A binder at this site has to cover a largely helical surface where acidic and basic side chains lie close together. Burying such a surface strips water from charged groups, which then need other partners. The target is the probable 3',5'-cyclic phosphodiesterase pde-3 of Caenorhabditis elegans, possibly a single domain of it, and the binder is a nanobody.

Target sequence: RYDTRELDTDPDLAETAVWSFPIFQMSRKHPQTILSRLTYNIFQQAELFRIFKVSPIKFFNFFHALEKGYWEIPYHNRIHAADVLHGCYYLSAHPVRSTFLTPKTPDSVLTPPHPHHQHSSIMSQLSTLELMALFTAAAMHDYDHPGRTNAFLVQVEDKKAILYNDRSVLENHHAAESWKLLNKPENHFIENLDPAEMKRFRYLVLEYILATDLKQHFEIIMTFTERLTEIDVQVETDRLLIGKLLIKMADINSPTKPYGLHRQWTDRICEEFYEQGDDERRRGLPITPYMDRGDAQVAKLQDSFIAHVVSPLATAMNECGLLPILPGLDTSELIINMEHNHRKWKEQIELE

Starting nanobody: QLQLQESGPGLVKPSETLSLTCTVSGGSIRSFDFYWGWIRQPPGKGLEWIGDIYYTGQTYYNPSLENRVTISVDTSKNQFSLKLSSVTAADTAVYYCAREWFDTSNWPHFDVRGQGTLVTVSS

A model of the two together, with the target as the first chain:
Amino acid sequence: RYDTRELDTDPDLAETAVWSFPIFQMSRKHPQTILSRLTYNIFQQAELFRIFKVSPIKFFNFFHALEKGYWEIPYHNRIHAADVLHGCYYLSAHPVRSTFLTPKTPDSVLTPPHPHHQHSSIMSQLSTLELMALFTAAAMHDYDHPGRTNAFLVQVEDKKAILYNDRSVLENHHAAESWKLLNKPENHFIENLDPAEMKRFRYLVLEYILATDLKQHFEIIMTFTERLTEIDVQVETDRLLIGKLLIKMADINSPTKPYGLHRQWTDRICEEFYEQGDDERRRGLPITPYMDRGDAQVAKLQDSFIAHVVSPLATAMNECGLLPILPGLDTSELIINMEHNHRKWKEQIELE
Amino acid sequence: QLQLQESGPGLVKPSETLSLTCTVSGGSIRSFDFYWGWIRQPPGKGLEWIGDIYYTGQTYYNPSLENRVTISVDTSKNQFSLKLSSVTAADTAVYYCAREWFDTSNWPHFDVRGQGTLVTVSS
């Protein structure tokens, strides 16, 4: 069904390393296959098929089954999964200015300090197994999402909330169900990993998916900030922490995109919120703030989300040089876009 | 196939409100993927984007017109509407409703458009 020759030469996929990648246009062109197509392209760019002897047949079986398991809901669908995967690739693939990443040049004794040091990408500092785990986790991270929050599932005593004891309910569900899907023999594209690699891969995938629970957001940021002067990319736990920052930034990337992309994601998450509010109303529950379609507060929601959630992470990553900076800019385009978008929402609140 | 049809008065007096309705047929206005917009073309000039609306009611307007424009949606009738207040002769144009989608830019792309309706502002 998939012709890898067409995928390898698809000009629409040639620009995956651009932050403003046209994810919605691509999803309309390939509505049932956007995730598997993008994952294939990224695995090829990172040479993961060659390095891990990945069967293309089992690869496509898994990722196609995975994207079919995303619901047809406004926000937490296969397009969001593909968008997060793209974000992880972009953030890892470009050179960054961080001082704790190892330069590409190994001769540090004979290379004098130079004001124009070569910059390393995060991708060059992670092992290829860690890269495969990050990209696979990004694709899996919202698998089988029902368009409801953890708090809602806990409140209504959903079967998933009972199973996971109210803790990271959705994130545990995504990890468990996507892993069951991967373990089916026809989907098991990681079959050629040795036992140590398999154990490590599973550990990393679980850690990345669970890191996307926003209840862990500030703890992860604080752990990174407290360790910043001690970060050593030769230490596996420090590389894991960096990978968690990547998937988290990618997961909440929308305010850091150009406004046209940002508004589209905003309107989609608002509709999904309104669907939860409708469900709360039907059940006789208090409607969660921002989820009442009869009392839309879009600009206030976005102002709060940017100020309290997105900006703390994006700023922390930018200040330590972990965000790519395009030629000609003094800071990351993510920061530029976020500040632009934040101003637009604040102005809308003033017009009220 | 999806079709859009403008309706409303073709003549509006200066200082009054221009009011148009777009009826969507052959598809639903409730779509995650699209916005519903208004554009106009004054005689001898290019197209001007007026604004758009998502089916939830969230609106986005051209800054040059935003203090005079109201766009609304009625999903039960599969319709959306334009009101432009305080009109002058400069508002004489062919008005089109359109389905919009976005790429990486801040400007929408129009994939389905109505036939257009001439609105003349004249005493």

All structures and binding changes here are computed rather than measured, reflecting how a structure prediction model rates each variant's interface. Numbering runs sequentially along each chain and follows no antibody scheme. Each mutant is made from and compared with the baseline, the best design up to that point.

The first mutant carries T56S in CDR2, where the threonine rests against target E271 and Y274. It ranks better and becomes the baseline. Serine keeps both contacts, and binder F32 now also reaches target E72. Removing the methyl group while keeping the hydroxyl may let the loop settle more easily against the helix, although the unchanged local contacts cannot confirm this.

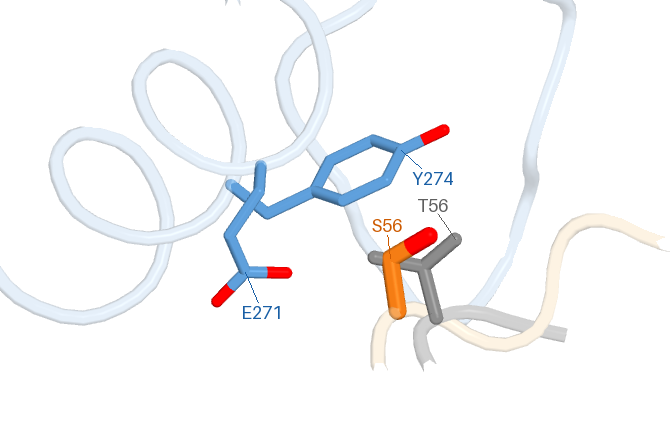
T56S beside target E271 and Y274, with the old side chain in gray, the new one in orange and target residues in blue. Only one of the repeated predictions is pictured each time, with dashes for its possible hydrogen bonds; only those that persist from model to model count as bonds in the text.

In CDR3, F102W enlarges an aromatic ring that lies against target R263. The ranking is essentially unchanged, so phenylalanine stays. Tryptophan holds R263 and adds target G260, and binder D33 gains a backbone hydrogen bond to target Q264. Meanwhile, binder T104 trades target P22 for P258, and binder N106 loses its hydrogen bond to the G260 backbone. The gains and losses plausibly cancel.

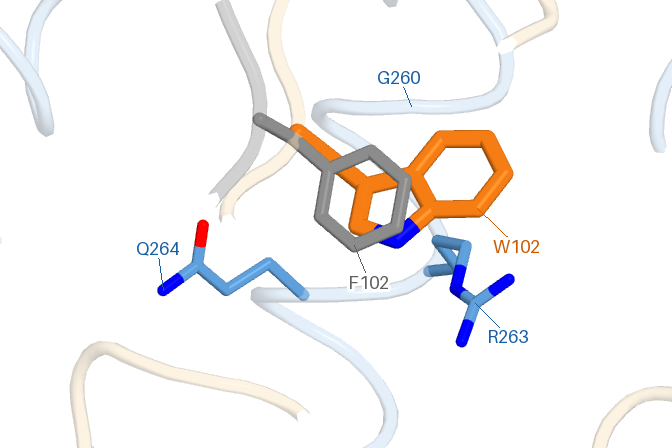
F102W with target G260, R263 and Q264.

F102V replaces the same ring on target R263 with a small, branched side chain. This is predicted to destabilize the complex severely and is not kept. The model cannot place the nanobody reliably, so there are no new contacts to interpret. Valine may be too short to cover the surface that the larger residues reach.

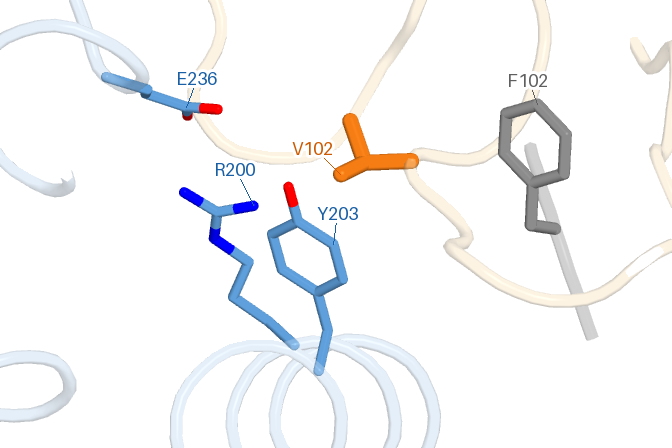
F102V, with the previous binder superposed on the new pose, and target R200, Y203 and E236.

T104M puts a long, flexible side chain where the CDR3 threonine meets target loop residues S20 and P22. The mutant ranks far worse and is set aside. No dependable binding arrangement emerges. Methionine may need more room than the site offers, or the threonine's hydroxyl and branching may help shape CDR3.

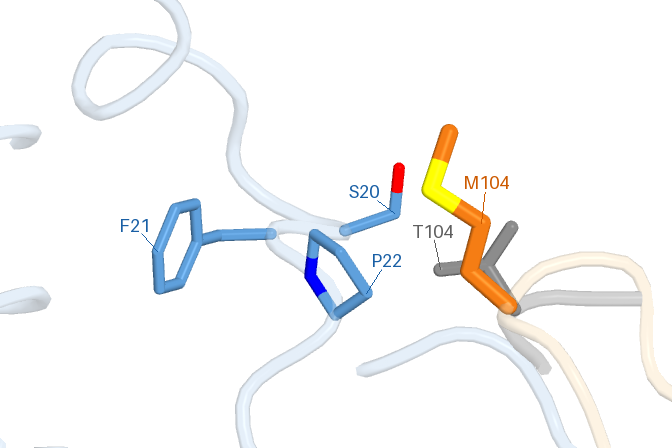
T104M next to target S20, F21 and P22.

F102I exchanges the phenylalanine on target R263 for a branched aliphatic residue. The modelled interface improves, and the substitution joins T56S in the baseline. Isoleucine retains R263, and its backbone hydrogen bonds to target Q264. Binder T104 picks up target L261, while binder N106 gives up its bond to the target G260 backbone. An aromatic ring thus seems unnecessary. Since valine is also branched and only one carbon smaller, the likely need is for enough nonpolar reach in a suitable shape.

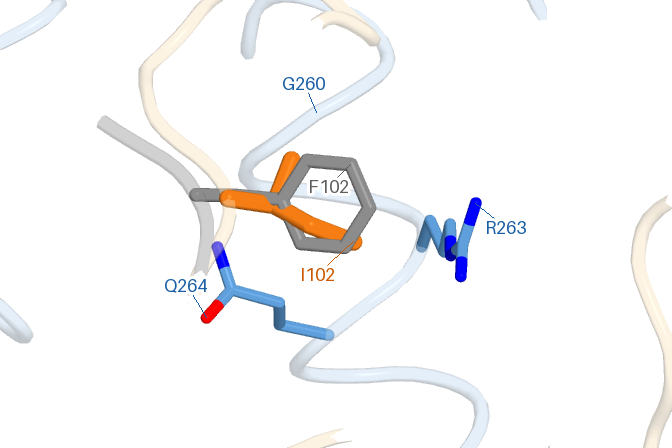
F102I with target G260, R263 and Q264.

In CDR1, D33Y replaces an aspartate that lies against target R28 and forms a salt bridge with target R268. It is far inferior by the score, and aspartate is retained. The resulting pose is too uncertain to read. A reasonable inference is that a site flanked by arginines favors a negative charge, though the bulk of tyrosine could also be responsible.

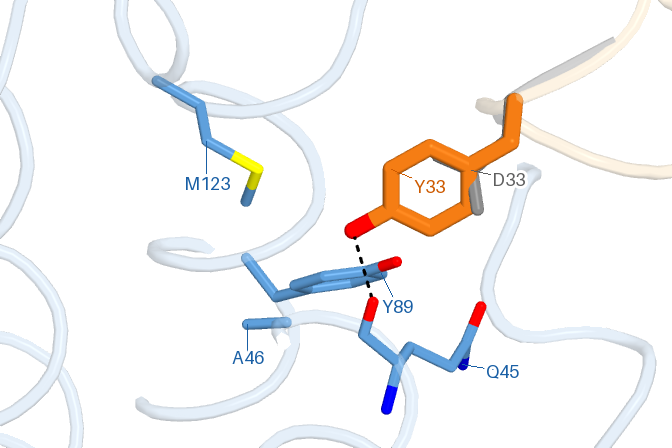
D33Y, with the previous binder superposed on the new pose, and target Q45, A46, Y89 and M123.

N106F introduces an aromatic ring where the CDR3 asparagine contacts target Y259. The modelled interface deteriorates sharply, leaving the baseline as it is. Phenylalanine finds no lasting partner on the target, and binder I102 loses its backbone bond to target Q264. New hydrogen bonds from binder D33 to target Q264 and from binder Y35 to the target R263 backbone do not compensate. The ring probably fits poorly here and disturbs the loop.

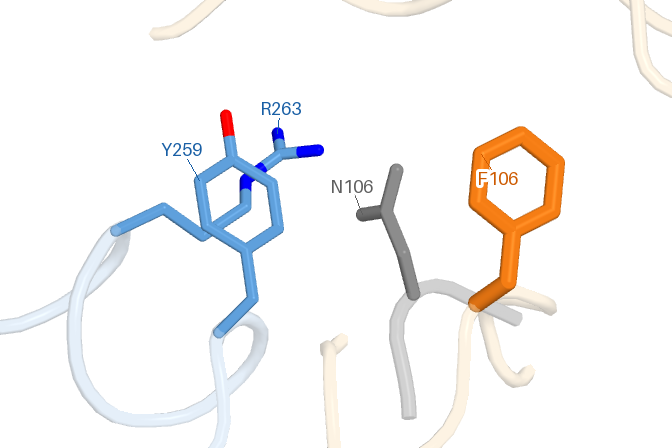
N106F near target Y259 and R263.

N106D turns the same amide beside target Y259 into a carboxylate of nearly equal size. The mutant ranks about level with the baseline and is not adopted. Aspartate keeps the Y259 contact. Binder F32 and I102 lose backbone hydrogen bonds, while binder Y35, Q58 and I102 gain contacts with target R263, V298 and G260, respectively. Size appears to matter more than charge at this position.

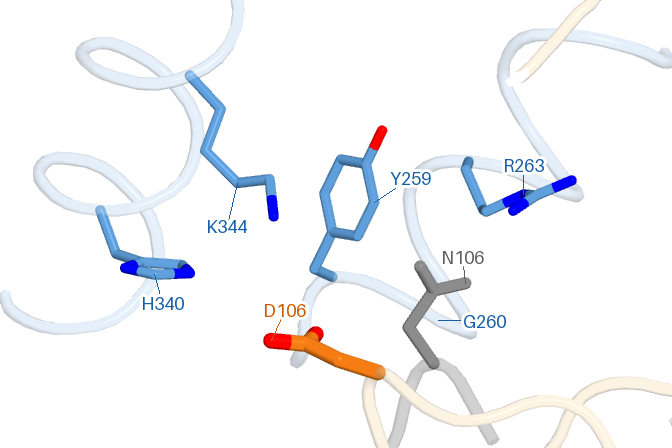
N106D with target Y259, G260, R263, H340 and K344.

D103G strips the side chain from a CDR3 aspartate that only brushes target Q25, G260 and Q264. It ranks far worse, so aspartate remains. The model finds no trustworthy placement for this mutant. Such light contacts do not explain so large a loss; perhaps the aspartate holds the loop in a shape that presents its neighbors, I102 and T104, to the target.

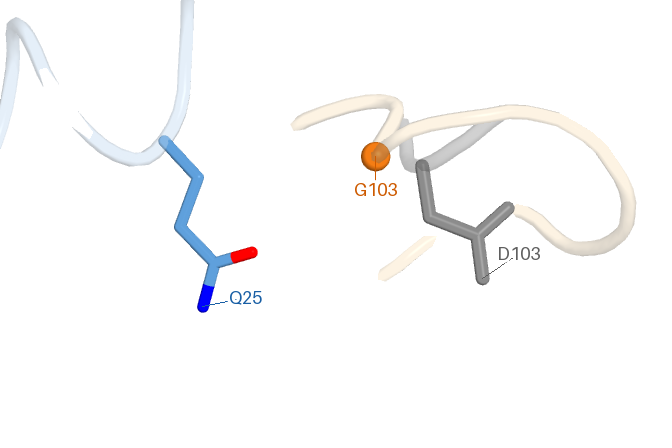
D103G with target Q25.

N106G removes the side chain that rests on target Y259 altogether. It is predicted to stabilize the complex substantially and is carried forward with T56S and F102I. Glycine only grazes target Y259, G260 and R263, while binder I102 now lies against target Q264 and binder T104 lets go of target S20. The benefit is probably indirect: glycine takes little room and permits unusual backbone angles, which could help CDR3 sit against the helix. That reading also fits the unchanged ranking with aspartate and the drop with phenylalanine.

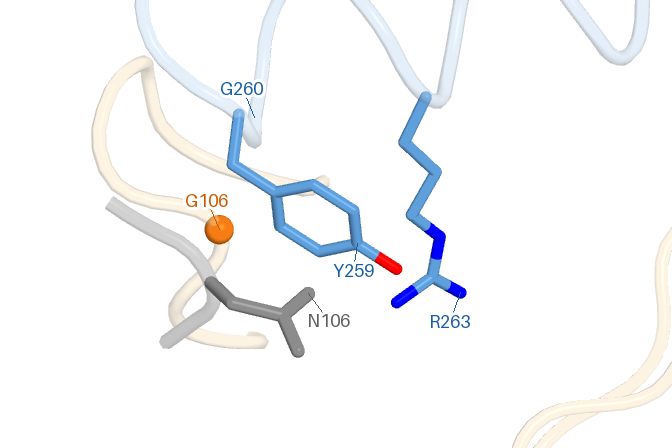
N106G with target Y259, G260 and R263.

Y35A cuts back a CDR1 tyrosine that covers target R263, Q264 and D267 and hydrogen bonds to D267. The modelled interface deteriorates greatly, and tyrosine is kept. Alanine scarcely reaches R263, and binder F32, F34 and Q58 lose their contacts with target E72, R28 and D267, respectively. New salt bridges from binder R30 to target E271 and E275 do not make up the difference, suggesting that the tyrosine anchors the surrounding interface.

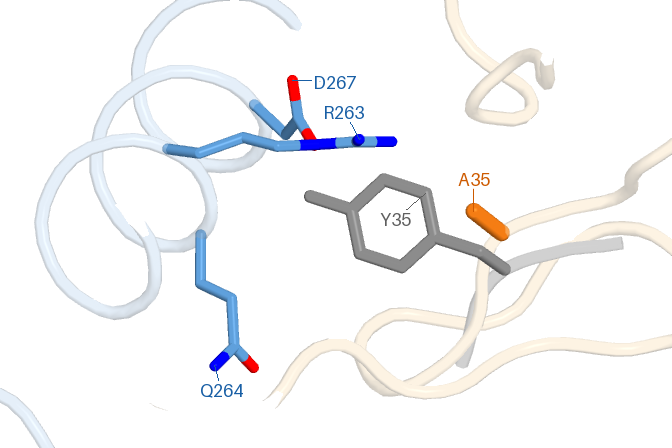
Y35A with target R263, Q264 and D267.

R30T shortens and neutralizes a CDR1 arginine that makes only glancing contact with target E271 and E275. The mutant is inferior by the score and is dropped. Threonine has no consistent partner, although binder D33 gains a salt bridge with target R28. Arginine may contribute by attraction to the glutamates even without a firm contact.

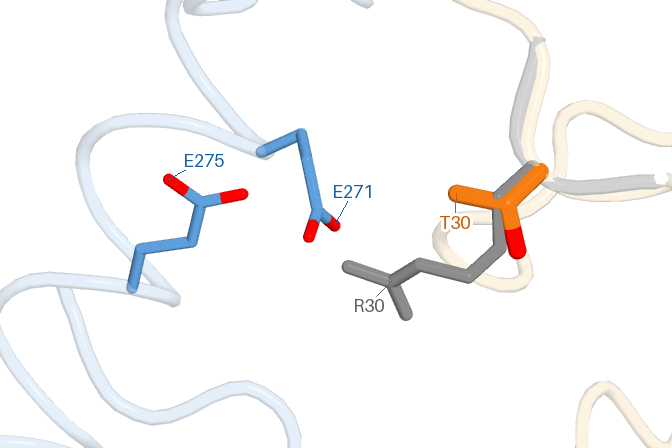
R30T near target E271 and E275.

F32M places a flexible thioether where a CDR1 ring lies on target E72, I73 and P74, with its backbone hydrogen bonded to target R268. This is predicted to destabilize the complex, and the baseline stands. Methionine preserves all of these contacts, while binder Y54 gains target R268 and binder D33 loses target R28. The contacts offer no clear explanation, but a flat, rigid ring may cover this loop better.

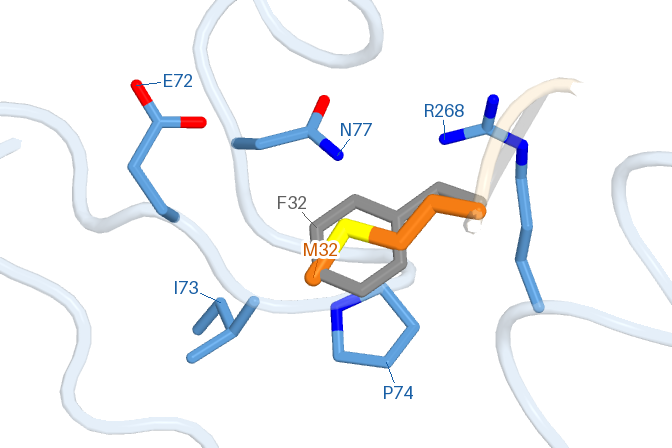
F32M with target E72, I73, P74, N77 and R268.

In CDR2, Y60W replaces a tyrosine that rests on target R263 and D267 and hydrogen bonds to D267. It ranks far worse and is not kept. Tryptophan touches both residues but lacks the hydrogen bond, and binder Y35 no longer packs against either. Salt bridges gained by binder R30 do not offset this. The missing hydroxyl and crowding of Y35 probably both contribute.

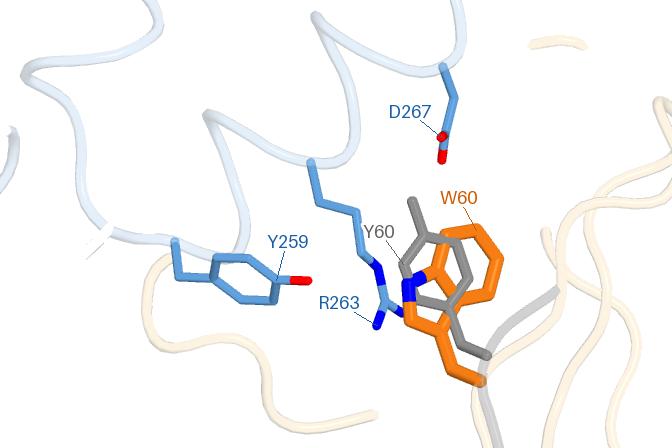
Y60W with target Y259, R263 and D267.

The best design overall combines T56S, F102I and N106G. It ranks far better than the starting nanobody, and its interface is predicted with confidence.

Final nanobody: QLQLQESGPGLVKPSETLSLTCTVSGGSIRSFDFYWGWIRQPPGKGLEWIGDIYYSGQTYYNPSLENRVTISVDTSKNQFSLKLSSVTAADTAVYYCAREWIDTSGWPHFDVRGQGTLVTVSS

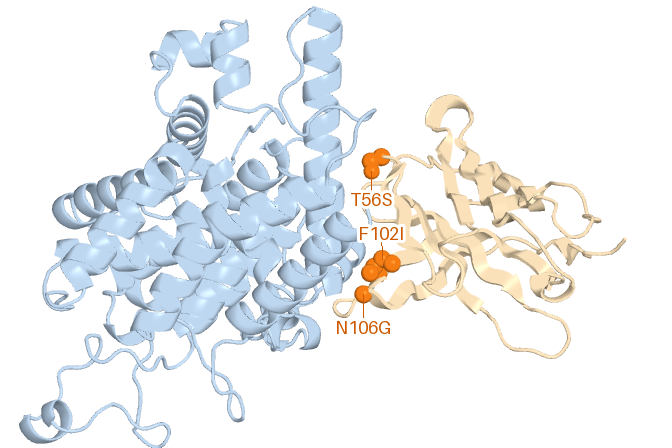
The final complex, with the target in pale blue, the binder in pale orange and side chains that differ from the start as orange spheres.

The predictions favor a binder centered on the target helix bearing R263, Q264, D267 and R268. Tyrosines at binder positions 35 and 60 cover R263 and hydrogen bond to D267, while binder D33 and the untested D52 pair with target R268 and R263, respectively. Binder position 102 does best with isoleucine among the residues tried, position 106 with glycine, and position 56 with serine. Phenylalanine is preferred at 32, over the target loop around I73, and arginine at 30, near the target glutamates. The models argue against shrinking binder position 35, shortening 102 to valine, or placing bulky residues at 33, 104 or 106, and against tryptophan at 60. They also favor keeping binder D103, since a residue with little direct contact can still matter greatly to the predicted complex.